An exposed β-strand offers a binder backbone hydrogen bonds, but the side chains around it must also be accommodated. On this target, a TNase-like domain-containing protein from Entomomonas, the strand mixes polar and hydrophobic groups, and a nearby loop sets a phenylalanine between opposite charges. Every structure and outcome here is computed, and none is measured.

Target sequence: MLNIFFCMILSVNNGGSLVANCRPENKYIKQEFNNITLMVADIDAPFNNQLYAEESKQNLTKLCLNKEAEVEVHLYNNQFIFGAVSCENKDVAKFQVASGMAKVSENSKFNDNIDSLLEYEQKAQNQKVGIWKNITPK

Starting minibinder: MNEDDYLYEIFIGNKKLAEFVKQTLEEKGFTVYLDDENILKIYYDPKKHSEEEIEKIISEAINAYFKYYRQ

Backbone model:
């Protein structure tokens, strides 16, 4: 059974991490979060001083900032929520991977359809977009 | 369970995974409960264990589950 949270996006930390106020869709669940870190499942985005970190962040910012996101929650504790995130009815993992702003995570465990995301990654690699612009095969 | 124990809580949205993590922690000697909302509740003596240790065990159990036991 899916556990869905609705999250108002307050800020974007990097291309795979946001800050949000979240509430459960299920009204019988009383857990709510304020200023919680929301981590996007299935992707690794560049961050801090890594090349393309700011571009990845700004790409996610345009999609999600000040929007209500829908989150299929995989894990949470008192410090973070981790799940599949949609903003503007767009899957964030797909959006970031297809634009070359994130890679598919080696640790993706909760996505039964990861092959679709890998296909978008391969396409971004072939088109040399985003983080793939200057990658030389080794 | 000791009245001076600390409580670590984590939601795990996959029931079989949550049960596997619970069993893993119980095998390591922790008192663990899994409620109807899939919140895993781990009681521990802060003089013997830390939150970081518990988080590492959970992470390793999740990795093991998907590597060896996913159906």
């Amino acid at each position: 059974m899916l556990n869905i949270f609705f999250c108002m996006i307050l800020s974007v930390n990097n291309g795979g991490s946001l800050v949000a106020n979240c509430r459960p869709e299920n009204k019988y669940i009383k857990q709510e979060f304020n200023n919680i870190t929301l981590m996007v499942a299935d992707i690794d985005a560049p961050f801090n001083n890594q090349l393309y970190a700011e571009e990845s962040k700004q790409n996610l910012t345009k999609l999600c900032l000040n929007k209500e996101a829908e989150v299929e929650v995989h894990l949470y504790n008192n410090q973070f929520i981790f799940g599949a995130v949609s903003c503007e009815n767009k899957d964030v993992a797909k959006f970031q991977v297809a634009s070359g702003m994130a890679k598919v995570s080696e640790n993706s465990k909760f996505n039964d359809n990861i092959d679709s995301l890998l296909e978008y990654e391969q396409k971004a690699q072939n088109q040399k977009v985003g983080i793939w612009k200057n990658i030389t095969p080794k | 369970m000791n009245e001076d124990d600390y409580l670590y809580e984590i939601f795990i949205g996959n029931k079989k995974l949550a049960e596997f993590v619970k069993q893993t922690l119980e095998e390591k000697g922790f008192t663990v409960y899994l409620d109807d909302e899939n919140i895993l509740k781990i009681y521990y003596d802060p003089k013997k264990h830390s939150e970081e240790e518990i988080e590492k065990i959970i992470s390793e159990a999740i990795n093991a589950y998907f590597k060896y036991y996913r159906q």

The 71-residue binder pairs its first strand and the following loop with the backbone of target His74 and Tyr76, while its helices meet the target loop bearing Lys109, Phe110 and Asp112. Each step makes substitutions in the parent, the best binder so far, and is compared with it.

## Step 1: Positions 10 and 55

Ile10 to Gln in the first strand, with Glu55 to Ile in the second helix, ranks worse. In the parent, Ile10 rests against target Asn77 and Glu55 only grazes it. The variant cannot be placed reliably, so its contacts offer no explanation, and the parent stays.

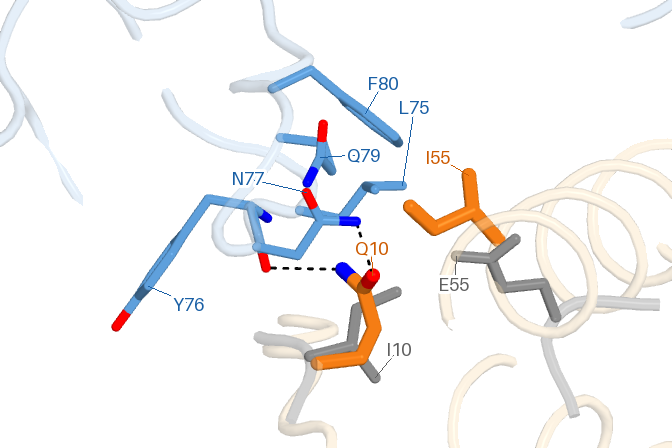
Ile10 to Gln and Glu55 to Ile near target Asn77 and Gln79, with old side chains gray, new ones orange and target residues blue. Here and below, any dashes link polar atoms that lie close in one sampled model; some don't hold up in repeat predictions, and the text doesn't count them.

## Step 2: Positions 6 and 39

For Tyr6 to Lys and Ile39 to Gly, in the first and third strands, the predicted effect is negative. Tyr6 had no lasting target contact and Ile39 merely brushed target Tyr76, yet the pose becomes uncertain. Glycine is a poor strand former, so the binder's own fold may suffer. Neither is kept.

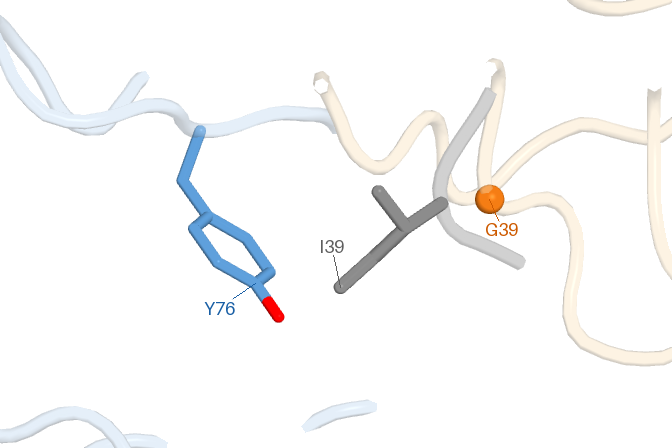
Ile39 to Gly beside target Tyr76.

## Step 3: Positions 12 and 17

With Ile12 to Val in the first strand and Leu17 to Arg in the first helix, the design is less likely to bind, by the model. Ile12 lay against target Leu75, and Leu17 against target Phe110. No dependable pose remains, perhaps because one hydrophobic side chain shrinks while the other becomes charged. Both are dropped.

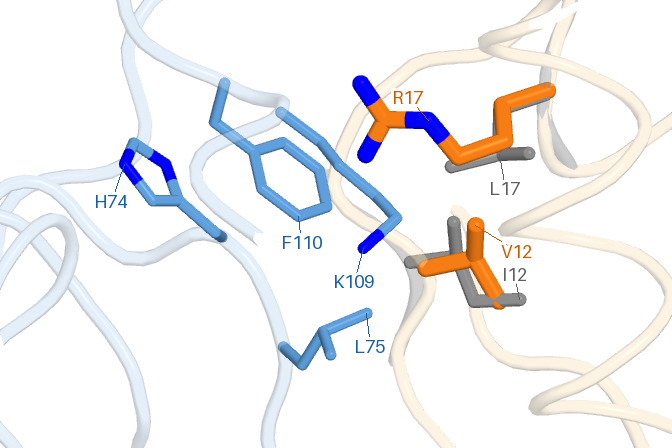
Ile12 to Val and Leu17 to Arg, overlaid on the parent's pose near target Leu75 and Phe110.

## Step 4: Positions 11 and 37

Phe11 to Asn in the first strand and Glu37 to Thr in a loop are together predicted to destabilize the complex. Phe11 covered target Asn3 and Val73 through Tyr76, whereas Glu37 hardly reached target Tyr28 and Ile29. Losing the ring is the likelier cause, though the variant has no trustworthy pose. The parent stands.

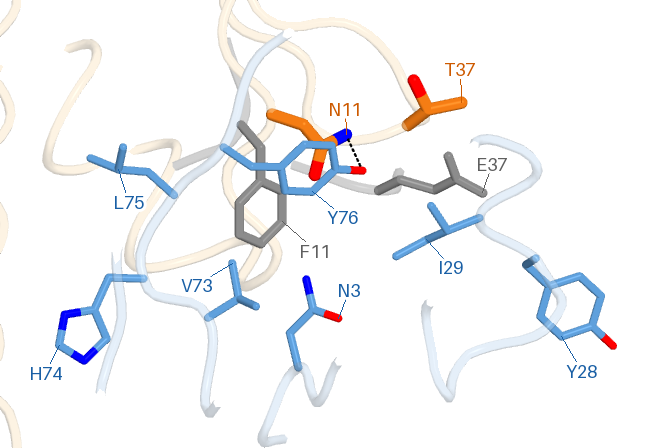
Phe11 to Asn and Glu37 to Thr with target Asn3, Tyr28, Ile29 and Val73 through Tyr76.

## Step 5: Positions 11 and 14

Phe11 to Tyr, with Asn14 to Lys in the following loop, ranks better and becomes the parent. Tyrosine preserves the ring's packing and the backbone bond to target Tyr76, and adds a hydrogen bond to target Asn3. Lys14 reaches target Phe110, where asparagine had no regular partner. Either gain could contribute.

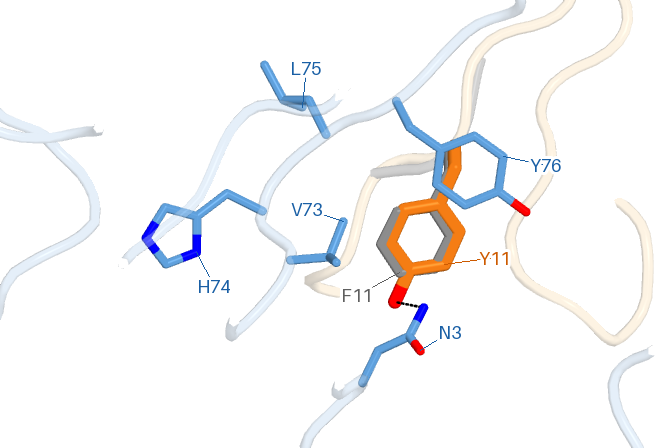
Phe11 to Tyr among target Asn3 and Val73 through Tyr76.

## Step 6: Positions 10 and 13

The predicted effect of Ile10 to Gln with Gly13 to Ser is positive, and both carry forward. Gln10 still lies against target Asn77, but its amide now hydrogen-bonds to that residue and to the Tyr76 backbone. In the loop, Ser13 retains glycine's backbone pairing with target His74 while adding packing and a hydrogen bond to its backbone. Gln10 also appeared in step 1, so its accompanying residues seem to matter.

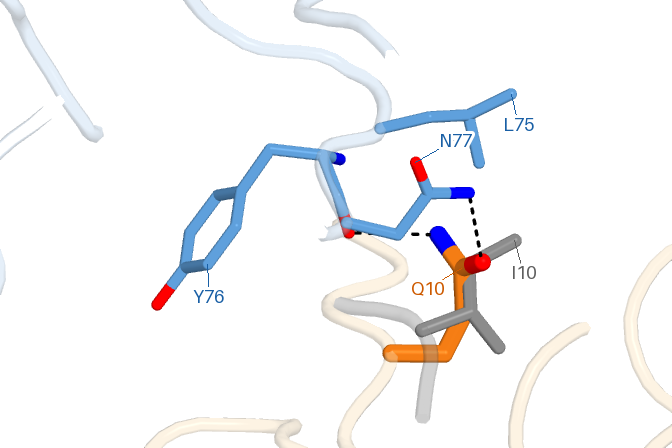
Ile10 to Gln beside target Leu75, Tyr76 and Asn77.

## Step 7: Positions 37 and 63

Glu37 to Tyr in a loop and Asn63 to Asp in the second helix leave the ranking about the same. Tyr37 meets target Ile29, and Asp63 turns a hydrogen bond with target Lys109 into a salt bridge. Binder Phe66 loses contact with target Phe110, possibly offsetting these gains. The parent is retained.

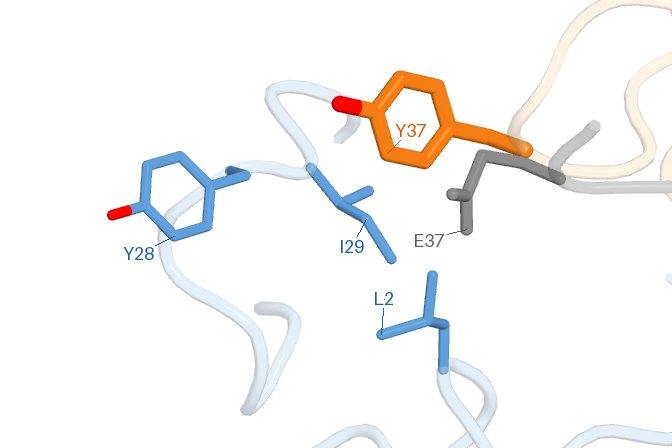
Glu37 to Tyr near target Leu2, Tyr28 and Ile29.

## Step 8: Positions 8, 52 and 55

Tyr8 to Val in the first strand, plus Glu52 to Gln and Glu55 to Ile in the second helix, is predicted to stabilize the complex. Val8 gives up a hydrogen bond to target Asn77, and Gln52 just reaches target Gln79. Ile55 settles against both, where glutamate only skimmed Gln79, and binder Glu51 gains a hydrogen bond to target Asn78. Closer helix packing may outweigh the lost bond. All three are kept.

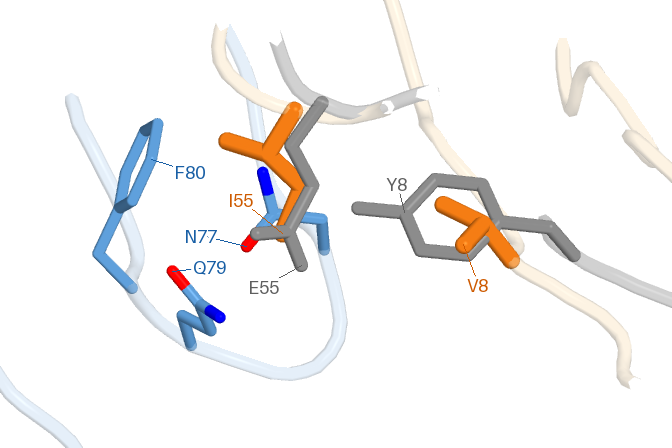
Glu55 to Ile and Tyr8 to Val around target Asn77, Gln79 and Phe80.

## Step 9: Positions 17 and 63

Leu17 to Val with Asn63 to Asp makes binding more likely, by the model, and gives the new parent. The shorter Val17 lets go of target Phe110. Asn63 had no persistent contact by this stage, and Asp63 pairs its charge with target Lys109. That bridge may help, but it brought no net gain in step 7, so the credit is unresolved.

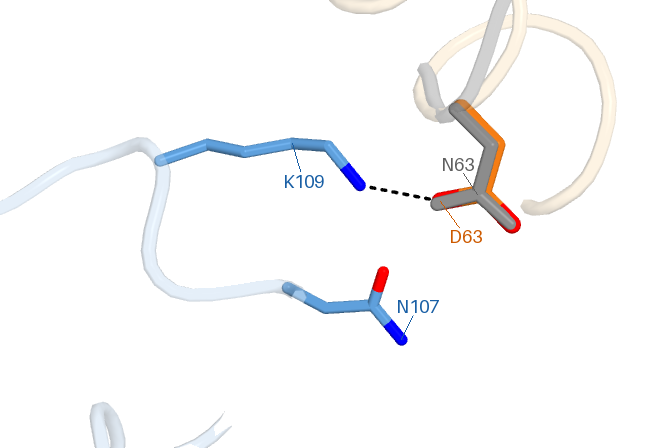
Asn63 to Asp near target Asn107 and Lys109.

## Step 10: Position 59

Ser59 to Met, alone in the second helix, ranks better and is adopted. Serine made no sustained target contact, while methionine extends to target Phe80. The gain belongs to this substitution, probably because a long, flexible, nonpolar chain can cover an aromatic surface beyond serine's reach.

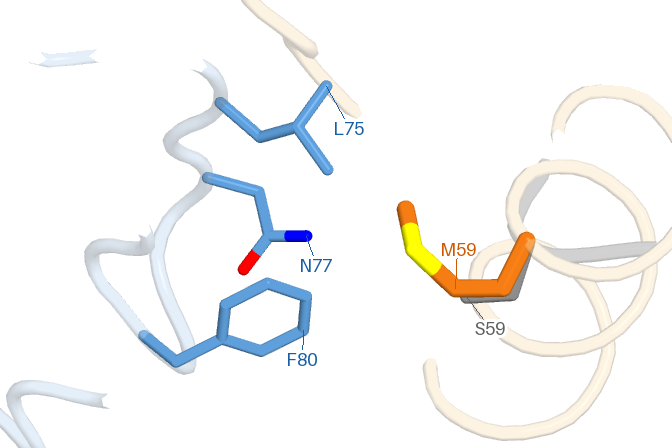
Ser59 to Met with target Leu75, Asn77 and Phe80.

## Step 11: Positions 10 and 11

Gln10 to Ile and Tyr11 to Phe have a negative predicted effect, and the parent stays. Isoleucine touches target Asn77 but cannot supply glutamine's hydrogen bonds, and Phe11 loses target Asn3. The second helix's contacts also shift: Ile55 leaves target Asn77 and Gln79, Met59 trades target Phe80 for Leu75, and Ile62 gains target Phe110. The cost may therefore extend beyond the strand.

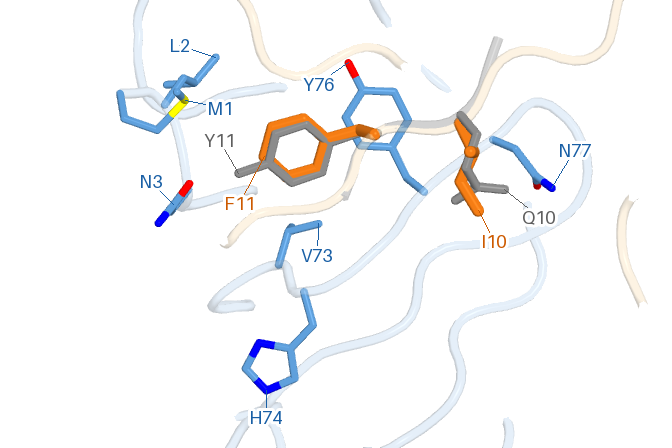
Tyr11 to Phe and Gln10 to Ile near target Asn3, Tyr76 and Asn77.

## Step 12: Positions 14 and 51

Lys14 to Arg in the loop, with Glu51 to Pro in the second helix, is predicted to be roughly neutral and is not adopted. Arginine keeps lysine's packing with target Phe110 and its salt bridge to target Asp112, adding a bond to the Phe110 backbone. Pro51 forfeits the hydrogen bond to target Asn78, and binder Ser13 loses its side-chain bond to target His74. Gains and losses may cancel.

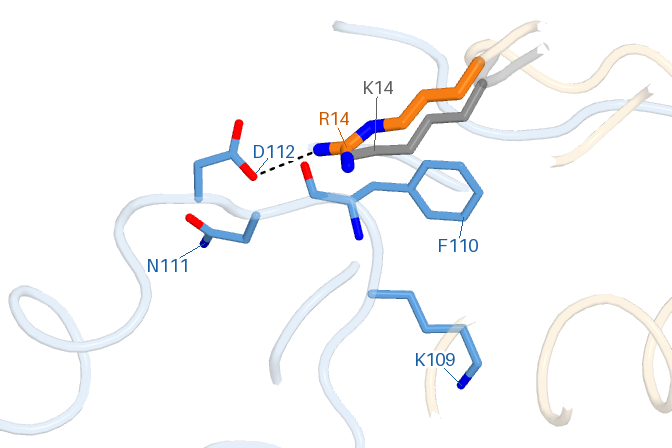
Lys14 to Arg beside target Phe110 and Asp112.

## Step 13: Position 63

Asp63 to Tyr ranks about level with the parent, which is retained. The salt bridge to target Lys109 disappears, and tyrosine scarcely meets target Asn107. Meanwhile binder Ile12 and Ile62 pick up target Phe110, and binder Arg70 pairs with target Asp112. The Lys109 bridge thus appears replaceable.

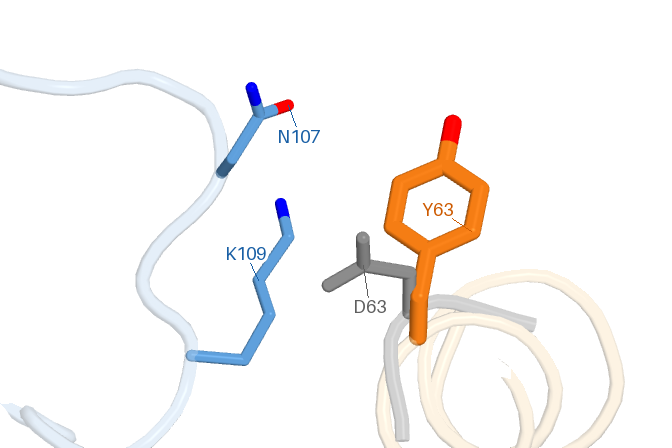
Asp63 to Tyr near target Asn107 and Lys109.

## Step 14: Positions 9 and 12

Glu9 to Asn and Ile12 to Asn, both in the first strand, rank far worse and are discarded. Glu9 had only glancing contact with target Tyr76 through Asn78, while Ile12 sat against target Leu75. The binder takes a different pose in which neither asparagine holds a contact. A polar amide plausibly makes a poor partner for that leucine.

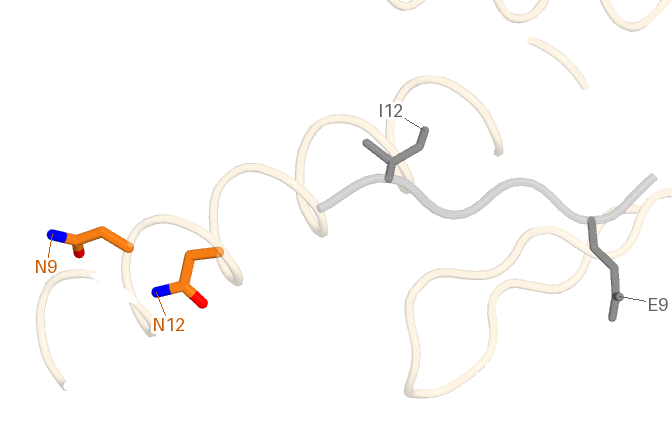
Glu9 to Asn and Ile12 to Asn, with the parent overlaid on the new pose and no target residue close enough to draw.

## Step 15: Positions 10, 55 and 66

Gln10 to Glu, Ile55 to Met and Phe66 to Glu are predicted to destabilize the complex greatly. The pose changes, and position 55 moves from target Asn77 and Gln79 to Phe110. Glu10 loses glutamine's hydrogen bonds, and Glu66, in the second helix, loses the ring's packing against target Lys109 and Phe110. A carboxylate probably replaces neither a hydrogen-bond donor nor an aromatic face. None is kept.

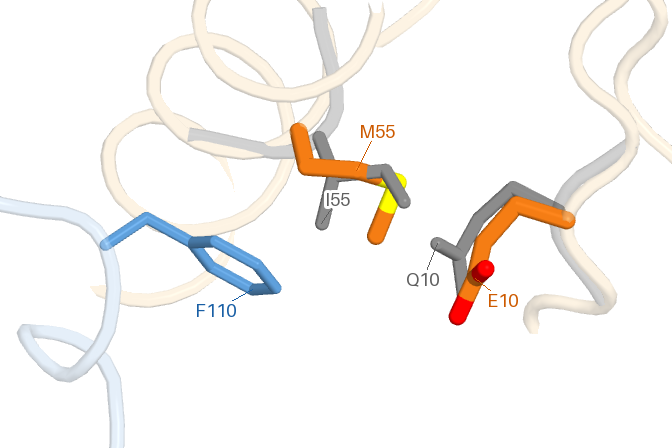
Ile55 to Met and Gln10 to Glu with target Phe110, the parent overlaid on the new pose.

## Step 16: Positions 20 and 59

After Phe20 to Leu in the first helix and Met59 to Ser, the model finds binding less likely, so the parent stands. Neither residue at position 20 engages the target, while Ser59 surrenders target Phe80. This agrees with step 10, although Leu20 could also affect the fold.

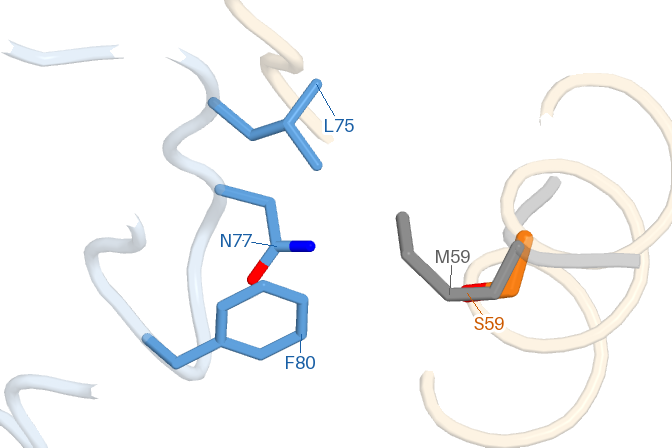
Met59 to Ser with target Leu75, Asn77 and Phe80.

## Step 17: Positions 13 and 66

Ser13 to Trp with Phe66 to Glu has a negative predicted effect and is dropped. Tryptophan preserves backbone pairing with target His74 and reaches Leu75, but lacks serine's extra hydrogen bond. Glu66 again abandons target Lys109 and Phe110, which also lose the bridge from binder Asp63 and the packing from binder Lys14. A new bond from binder Arg70 to target Asn111 apparently does not compensate.

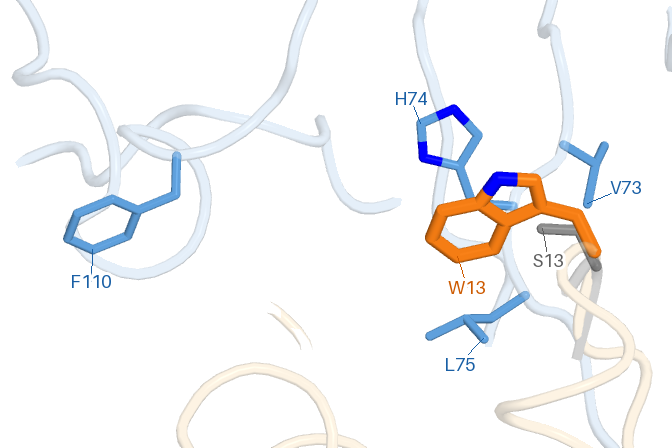
Ser13 to Trp near target His74, Leu75 and Phe110.

## Step 18: Positions 11, 51 and 62

Tyr11 to Phe, with Glu51 to Thr and Ile62 to Leu in the second helix, ranks worse and is not kept. Phe11 reproduces tyrosine's contacts here. Thr51 loses the hydrogen bond to target Asn78, and Leu62 holds target Leu75 but releases Lys109. The contacts point toward the helix, though no substitution is isolated.

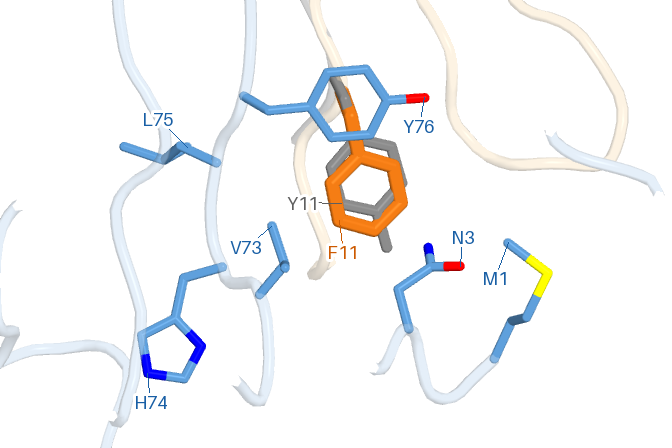
Tyr11 to Phe among target Asn3 and Val73 through Tyr76.

## What the predictions favor

The best design overall comes from step 10. It ranks far better than the start, and its interface is predicted with confidence. Its new residues are Val8, Gln10, Tyr11, Ser13, Lys14, Val17, Gln52, Ile55, Met59 and Asp63.

Final sequence: MNEDDYLVEQYISKKKVAEFVKQTLEEKGFTVYLDDENILKIYYDPKKHSEQEIIKIIMEAIDAYFKYYRQ

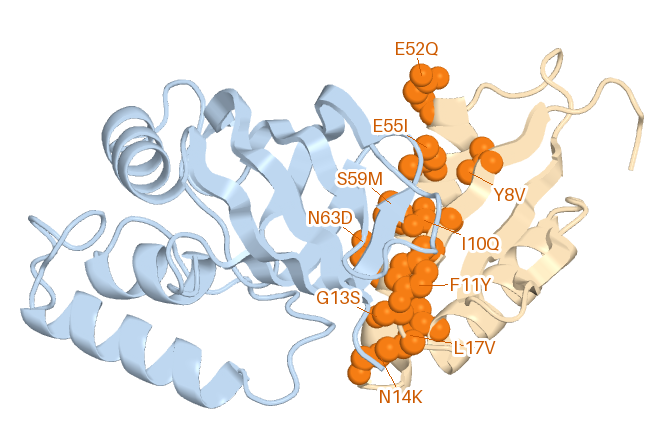
The final complex, with the target pale blue, the binder pale orange and side chains that differ from the start as orange spheres.

Along the target strand, the predictions favor backbone pairing supported by matched side chains: an amide at binder position 10 for target Tyr76 and Asn77, an aromatic ring at 11, isoleucine at 12 for target Leu75, and a small hydroxyl residue at 13 for target His74. A long, positive side chain at 14 suits target Phe110 and Asp112.

On the binder's second helix, they favor a hydrogen-bonding residue at 51 for target Asn78, and nonpolar residues at 55, 59, 62 and 66 to cover the target surface from Gln79 and Phe80 to Lys109 and Phe110. Met59 has the clearest individual support, while position 63 tolerates different chemistries. Although the evidence comes from combined substitutions, the predictions argue against asparagine at 11 or 12, glutamate at 10 or 66, and glycine at strand position 39.